The target is the small nuclear ribonucleoprotein Sm D2 from Fagaceae, with the sequence: MEEDVVKNEEEEFNTGPLSVLMMSVKNNTQVLINCRNNKKLLGRVRAFDRHCNMVLENVREMWTEVPKTGKGKKKAHPVNKDRFISKMFLRGDSVIIVLRNPK

The starting binder is an antibody Fv with the sequence: VH: QVQLQQSGAELVKPGASVKISCKASGVDFTKGGTNWVKQRPGKGLEWIGQIVPLADFINYNGKFKGKATLTADKSSSTAYMQLSSLSSEDSAVYFCARRSDDLDVQGMAYWGQGTSVTVSS VL: DIQMTQTTSSLSASLGDRVTISCRASQDVYKQLNWYQQKPDGTVKLLIYYASKLLSGVPSRFSGSGSGTDYSLTISNLEQEDIATYFCQQDYGSRATFGGGTKLEIK

Here is the predicted structure of the unmutated complex.
Amino acid sequence: MEEDVVKNEEEEFNTGPLSVLMMSVKNNTQVLINCRNNKKLLGRVRAFDRHCNMVLENVREMWTEVPKTGKGKKKAHPVNKDRFISKMFLRGDSVIIVLRNPK
Amino acid sequence: QVQLQQSGAELVKPGASVKISCKASGVDFTKGGTNWVKQRPGKGLEWIGQIVPLADFINYNGKFKGKATLTADKSSSTAYMQLSSLSSEDSAVYFCARRSDDLDVQGMAYWGQGTSVTVSS
Amino acid sequence: DIQMTQTTSSLSASLGDRVTISCRASQDVYKQLNWYQQKPDGTVKLLIYYASKLLSGVPSRFSGSGSGTDYSLTISNLEQEDIATYFCQQDYGSRATFGGGTKLEIK
């Protein structure tokens, strides 16, 4: 009974919706993650759990800012920004979409 | 083996436009970004911007916004940079550069050979 | 923007010397600092990434160090092929910026 449940979870990780994350772990490949805070993360999944909490490595974080102007100035144009993060923890509830290799 | 092959030297007149290509081989073109770097004769390196095709993401150095336009063609694994309204200050060597597919390596591990652009009246 | 300063624009040294090239950031870059070599023919190569990690295939006489705002590249046992211009580059901010470069010449 418990072995069958564990086998089903392992099969789900290999073939179900979490396989997108499992393939990144197995093959050491990048995924694109769209997050709720309007940030995109391009990086490798080192580990994850069933709640999509993740440890990510070698992450390029990408986002758009509208800079605050000082007093008396109009709103500036949006600016695209990115940065490199060598390792991070990502809460599963921040994840919207995971793209493995769209063509 | 990763290679970035850039298009050849350009001699152009002021006010014209030029489009430089950077063809990538031995790499997954869509996952990484292609960076563009300007170097005037005898000067240092100046980052222009990058395009990350997988993310549909382009960011520019503000100095080059309106001057440079970055595009990519996934089917040919080629990045492009168009420079518009050329003036003598645009005469430079332009490099494309990409990060390694080895995700433990950071920085721009692969560089094209450079494309010389000369703007003459 | 994060400014990168290489106060020494040119260095002369003898073969076999130990040379240190400095790079300062206008703010903490958290070791996200890379070093590039540009040979006289214009070719550019990555040498060091993440302040101190040596790219595979780069001779072990190259080393990098530093943290916070202050970083350096050291070349021990200087060789003729080390004639080049060396650039630091920060990878922390959204806009990659390079130092002004340090040209290394052999006496």

The site lies mainly on the target's β-strands, where hydrophobic Leu32, Met62 and Phe84 sit among charged Lys40, Arg44, Arg60, Asp82 and Arg83. Target loops add polar residues such as Gln30, Asn58 and Asn101. The antibody meets this surface with all three heavy-chain CDRs, together with CDR-L1 and CDR-L3, and its residues are numbered sequentially along each chain. All structures and outcomes described here are computational predictions assessed at the interface, and none has been measured.

Benchmarked against the starting design, the heavy-chain R99K/D104F mutant ranks lower for predicted binding. In CDR-H3, Arg99 lies near the like charge of target Arg60, and Asp104 forms a salt bridge with target Arg44. Lysine keeps the positive charge while phenylalanine cannot form the bridge, a plausible net cost, although the mutant cannot be placed reliably on the target.

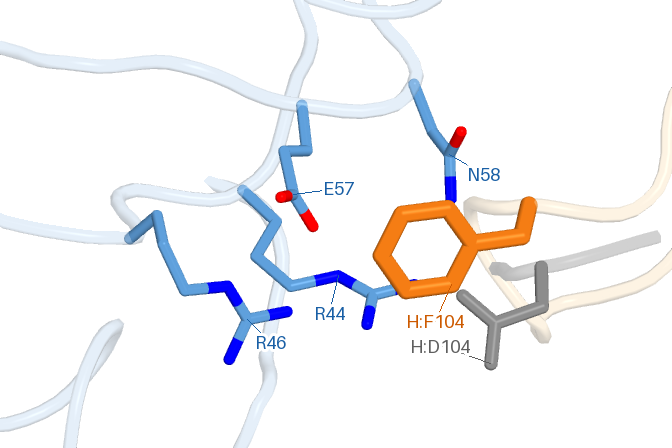
Heavy-chain D104F is overlaid on the earlier pose, with the old side chain gray, the new one orange, and target Arg44, Arg46, Glu57 and Asn58 blue. Throughout, dashed lines are the polar contacts of just the one model drawn; the text goes by what most predictions agree on, which may be fewer bonds.

Heavy-chain F57M/L103P is predicted to reduce binding. Phe57 of CDR-H2 rests against target Met62 and Asn80 to Asp82, while Leu103 of CDR-H3 contacts target Gln30 and Arg44 and makes a backbone hydrogen bond to Asn58. The new pose is uncertain, but methionine gives up a flat ring and proline constrains the backbone, and either could be responsible.

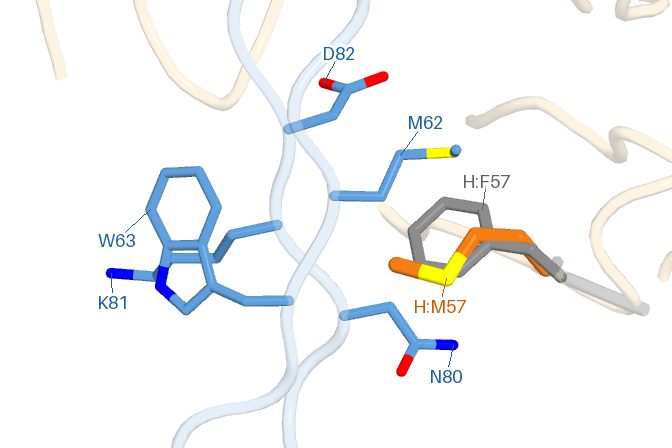
Heavy-chain F57M is shown with target Met62, Trp63 and Asn80 to Asp82.

For heavy-chain F57S/I58M, the computed change in binding is a decrease. Ile58 of CDR-H2 hydrogen-bonds to target Asn80 through its backbone, which methionine could in principle also do. Shrinking the neighbouring ring to a serine seems the likelier cause, though the replacements are not separated and no dependable structure results.

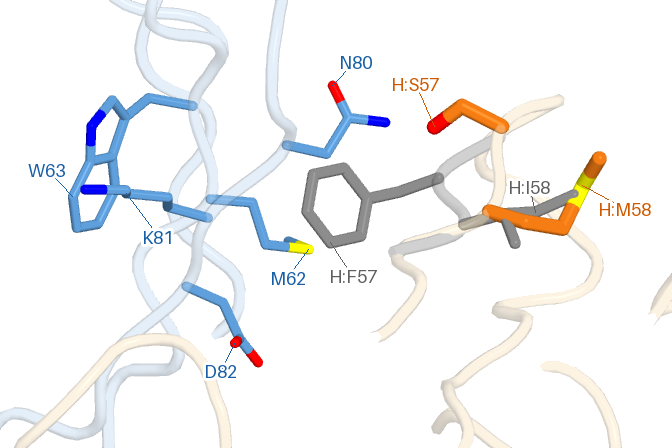
Heavy-chain F57S/I58M is superimposed on the earlier pose beside target Met62 and Asn80 to Asp82.

Compared with the starting design, heavy-chain D28E/L54P ranks lower in modelled binding. Asp28 of CDR-H1 only grazes target Asn101, whereas Leu54 of CDR-H2 makes a hydrophobic contact with target Leu32. Proline may shorten that contact or distort the loop, but the mutant's placement is too doubtful to tell.

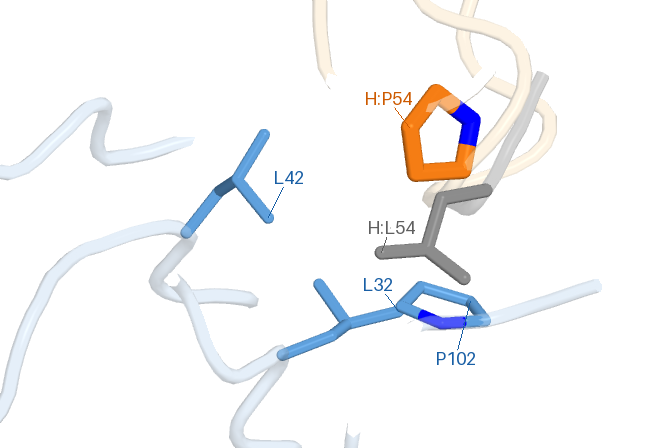
Heavy-chain L54P appears with target Leu32, Leu42 and Pro102.

The prediction for heavy-chain K31Y/light-chain S94N is weaker binding. Lys31 of CDR-H1 lies against target Asn101, and Ser94 of CDR-L3 fits against target Lys81 and Asp82, pairing backbone to backbone with the latter. Both new side chains are bulkier and might crowd these contacts, though there is no trustworthy pose to confirm it.

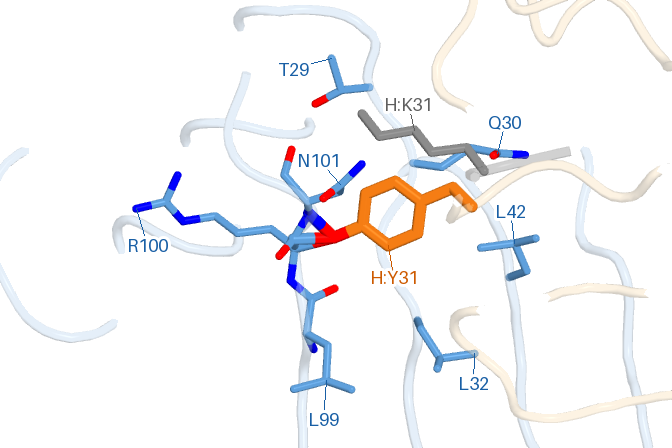
Heavy-chain K31Y is drawn among target residues including Thr29, Gln30, Leu32 and Asn101.

With heavy-chain D28K/F57L, computed binding decreases. One replacement reverses a charge at the edge of the site, and the other exchanges the ring over target Met62 for a smaller, branched group. Hydrophobicity alone may be insufficient at heavy-chain position 57, but the paired change and an unresolved pose leave this open.

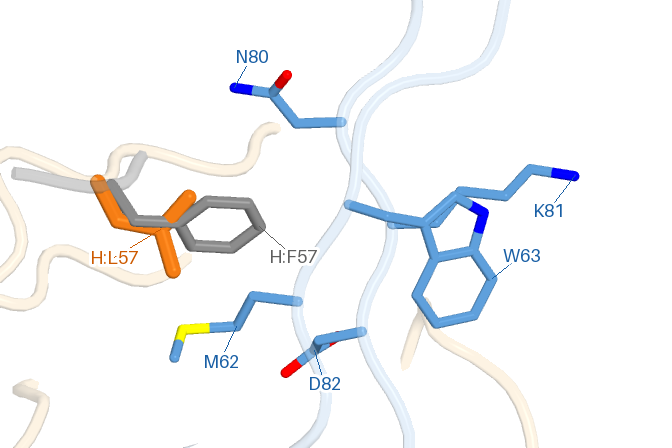
Heavy-chain F57L is laid onto the earlier pose near target Met62, Trp63 and Asn80 to Asp82.

Set against the starting design, heavy-chain R99Y/light-chain Y92E ranks lower for predicted binding. Tyrosine removes the positive charge near target Arg60, and glutamate puts an acid in CDR-L3 where Tyr92 brushes target Arg83 and Phe84. Both look electrostatically reasonable, so the original contacts do not explain the result, and the new ones cannot be established.

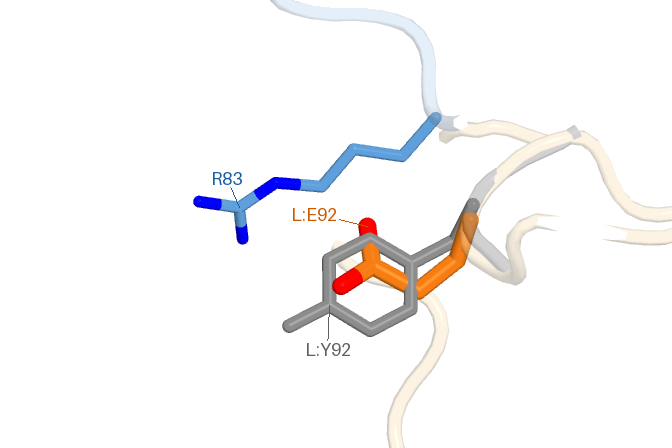
Light-chain Y92E is overlaid on the earlier pose next to target Arg83.

Heavy-chain Q50Y/light-chain Q32F is expected to reduce binding. Gln50 of CDR-H2 hydrogen-bonds to target Asp82, while Gln32 of CDR-L1 touches target Phe84 and hydrogen-bonds to its backbone. Large rings may fit poorly in place of these flexible amides, although the complex is not modelled with confidence.

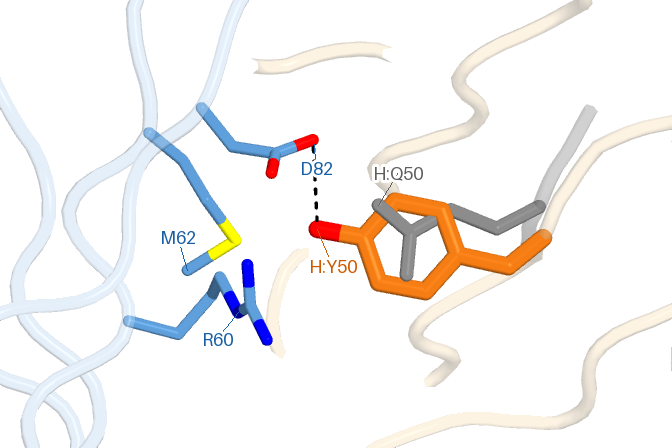
Heavy-chain Q50Y is shown with target Arg60, Met62 and Asp82.

For heavy-chain Q106L, there is essentially no change in predicted binding. Leucine in CDR-H3 lies against target Phe84, as glutamine does. Elsewhere, light-chain Asp91 loses its salt bridge with target Arg60, and light-chain Ser94 trades its packing and backbone pairing with target Asp82 for a different hydrogen bond. These losses may offset any hydrophobic gain, and the replacement is not kept.

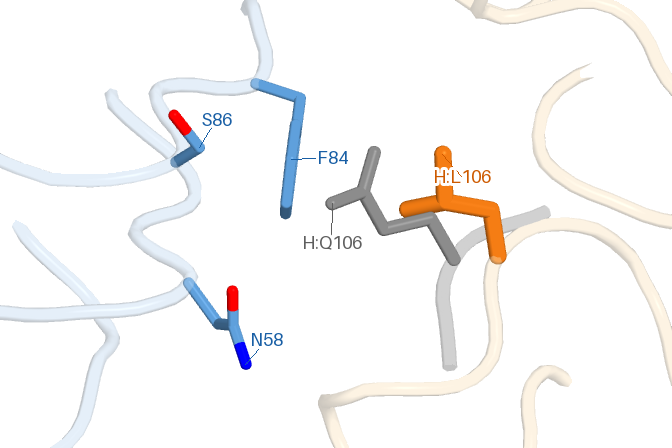
Heavy-chain Q106L appears beside target Asn58, Phe84 and Ser86.

Benchmarked against the starting design, heavy-chain K31R/D56S ranks about equally for predicted binding. The arginine contacts target Thr29 instead of Asn101, and position 56 of CDR-H2 only skims target Lys40 as either aspartate or serine. These peripheral changes appear to be tolerated, but neither is carried forward.

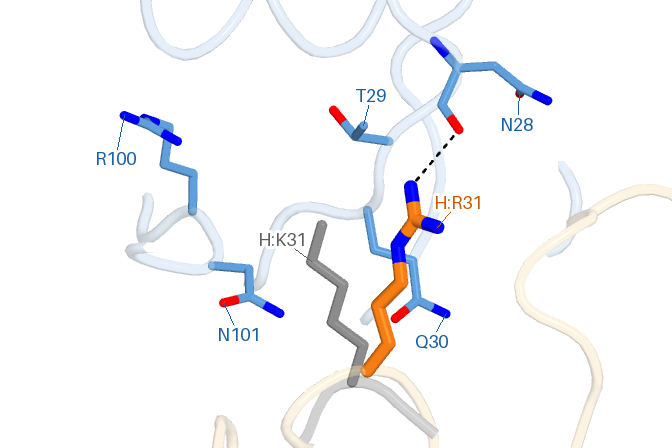
Heavy-chain K31R is drawn with target Asn28 to Gln30, Arg100 and Asn101.

Heavy-chain A55G is predicted to weaken binding. Ala55 of CDR-H2 nestles against target Leu32 and Met62, with its backbone hydrogen-bonded to Lys40. Glycine removes only a methyl group, yet the mutant has no well-defined placement. That methyl probably fills a small hydrophobic space, steadies the loop, or both.

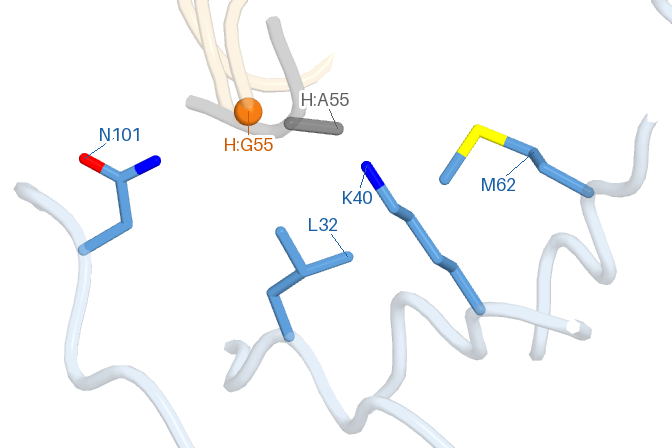
Heavy-chain A55G is shown among target Leu32, Lys40, Met62 and Asn101.

The computed effect of heavy-chain F57I/light-chain Q32D is a decrease in binding. Isoleucine lacks the broad face that phenylalanine presents to target Met62 and Asn80 to Asp82, and aspartate brings a charge beside hydrophobic target Phe84. Either could be costly, and the uncertain structure does not distinguish them.

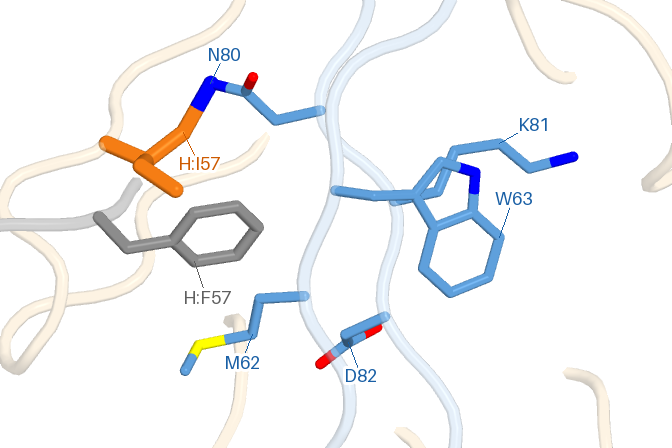
Heavy-chain F57I appears with target Met62, Trp63 and Asn80 to Asp82.

Relative to the starting design, heavy-chain F57V/L103A ranks lower in predicted binding. Both replacements shrink side chains, one over target Met62 and the other against target Gln30 and Arg44. A loss of buried surface is a reasonable inference, although no reliable pose supports it.

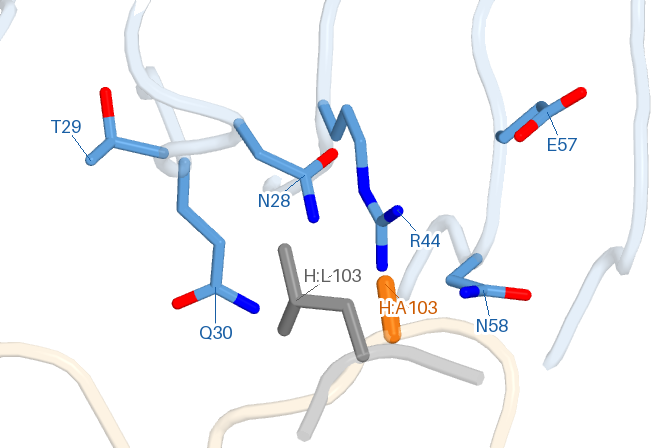
Heavy-chain L103A is superimposed on the earlier pose near target Gln30, Arg44 and Asn58.

The prediction for heavy-chain L103D is reduced binding. An acid might seem suited to nearby target Arg44, but leucine offers nonpolar surface to that residue and to Gln30. Although the mutant's geometry is unresolved, this single replacement suggests that packing matters more here than complementary charge.

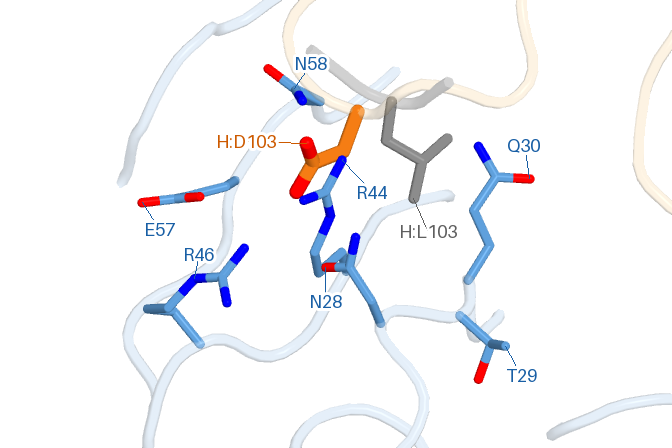
Heavy-chain L103D is laid onto the earlier pose with target Gln30, Arg44, Glu57 and Asn58.

For heavy-chain V52I/light-chain Y92R, the computed change in binding is an increase. Val52 of CDR-H2 lightly touches target Leu42, and the larger isoleucine extends this marginal contact to Arg60 and Met62. Light-chain Arg92 sits near the like charge of target Arg83, so the contacts do not readily explain the gain, and neither replacement can be credited alone. Both are carried forward in the best design so far.

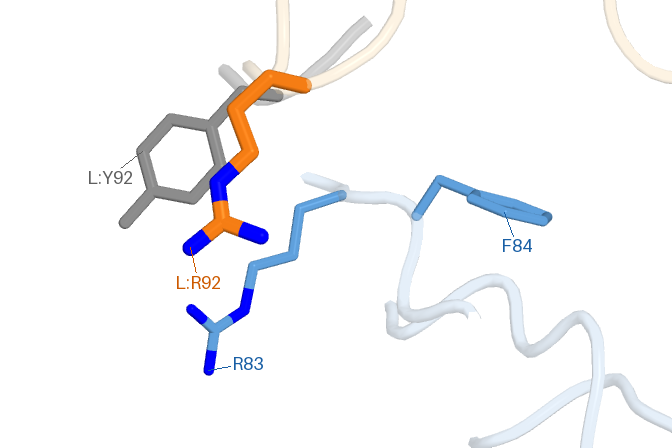
Light-chain Y92R is shown beside target Arg83 and Phe84.

Benchmarked against the best design so far, light-chain Q32V ranks far higher for predicted binding. Valine gives up the hydrogen bond to the backbone of target Phe84 but stays in contact with that residue. Light-chain Arg92 now hydrogen-bonds to the same backbone, and light-chain Asp91 gains a backbone hydrogen bond to target Arg60. A compact nonpolar group may suit the ring while letting CDR-L3 settle against the strand. This would also fit the earlier phenylalanine and aspartate mutants, though each carries a second replacement and lacks light-chain Arg92. Valine is retained.

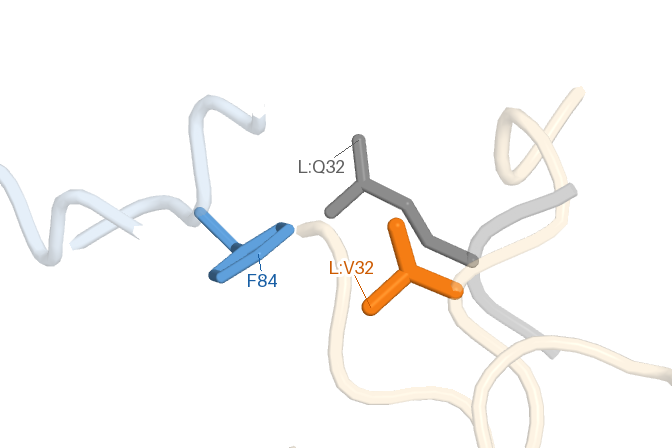
Light-chain Q32V is drawn with target Phe84.

Heavy-chain L103I/light-chain G93E is predicted to enhance binding over the best design so far. Isoleucine loses a contact that leucine makes with target Thr29 in that design, but preserves those with Gln30 and Arg44 and the backbone hydrogen bond to Asn58. In CDR-L3, glutamate lies against target Arg83, which glycine scarcely reaches. The added surface and opposite charge may help, although no salt bridge is modelled and the two effects are not separated. Both replacements are kept.

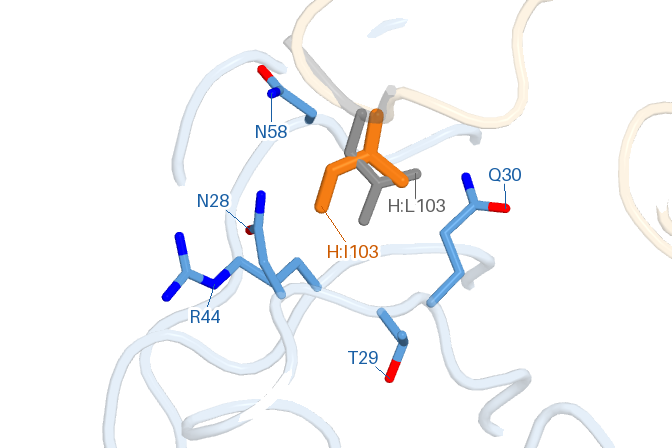
Heavy-chain L103I appears with target Asn28 to Gln30, Arg44 and Asn58.

The best design overall combines heavy-chain V52I/L103I with light-chain Q32V/Y92R/G93E. It ranks far above the starting design in predicted binding, and its interface is modelled with moderate confidence. Its sequence is: VH: QVQLQQSGAELVKPGASVKISCKASGVDFTKGGTNWVKQRPGKGLEWIGQIIPLADFINYNGKFKGKATLTADKSSSTAYMQLSSLSSEDSAVYFCARRSDDIDVQGMAYWGQGTSVTVSS VL: DIQMTQTTSSLSASLGDRVTISCRASQDVYKVLNWYQQKPDGTVKLLIYYASKLLSGVPSRFSGSGSGTDYSLTISNLEQEDIATYFCQQDRESRATFGGGTKLEIK

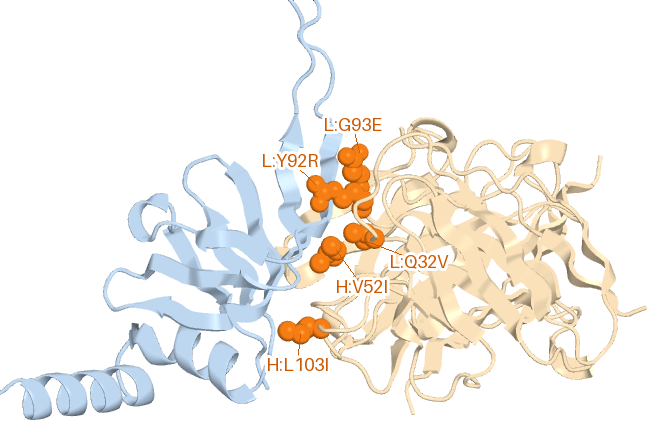
The final complex is shown with the target pale blue, the binder pale orange, and the side chains that differ from the start as orange spheres.

Taken together, the predictions favour a binder that covers the target's exposed hydrophobic residues and hydrogen-bonds along its strand from Asn80 to Phe84. Heavy-chain Leu54, Ala55 and Phe57 cover target Leu32 and Met62. Alanine is preferred to glycine at heavy-chain position 55, and an aromatic ring appears preferable at 57, although that position is only ever changed alongside another. Heavy-chain Gln50 and Asn59 supply amides to target Asp82, and heavy-chain position 103 suits a branched hydrophobic residue against target Gln30 and Arg44.

On the light-chain side, the clearest predicted preference is for a small nonpolar residue at position 32, beside target Phe84. It accompanies a CDR-L3 in which Asp91 pairs with target Arg60, Glu93 lies against target Arg83, and Arg92 and Ser94 hydrogen-bond to the target backbone. The predictions disfavour trimming the heavy-chain packing residues or placing an acid at heavy-chain position 103. Less directly, they also argue against prolines at heavy-chain positions 54 and 103, and against bulky or acidic groups at light-chain position 32. Charge matching alone is a poor guide, since the best design keeps arginines near both target Arg60 and Arg83.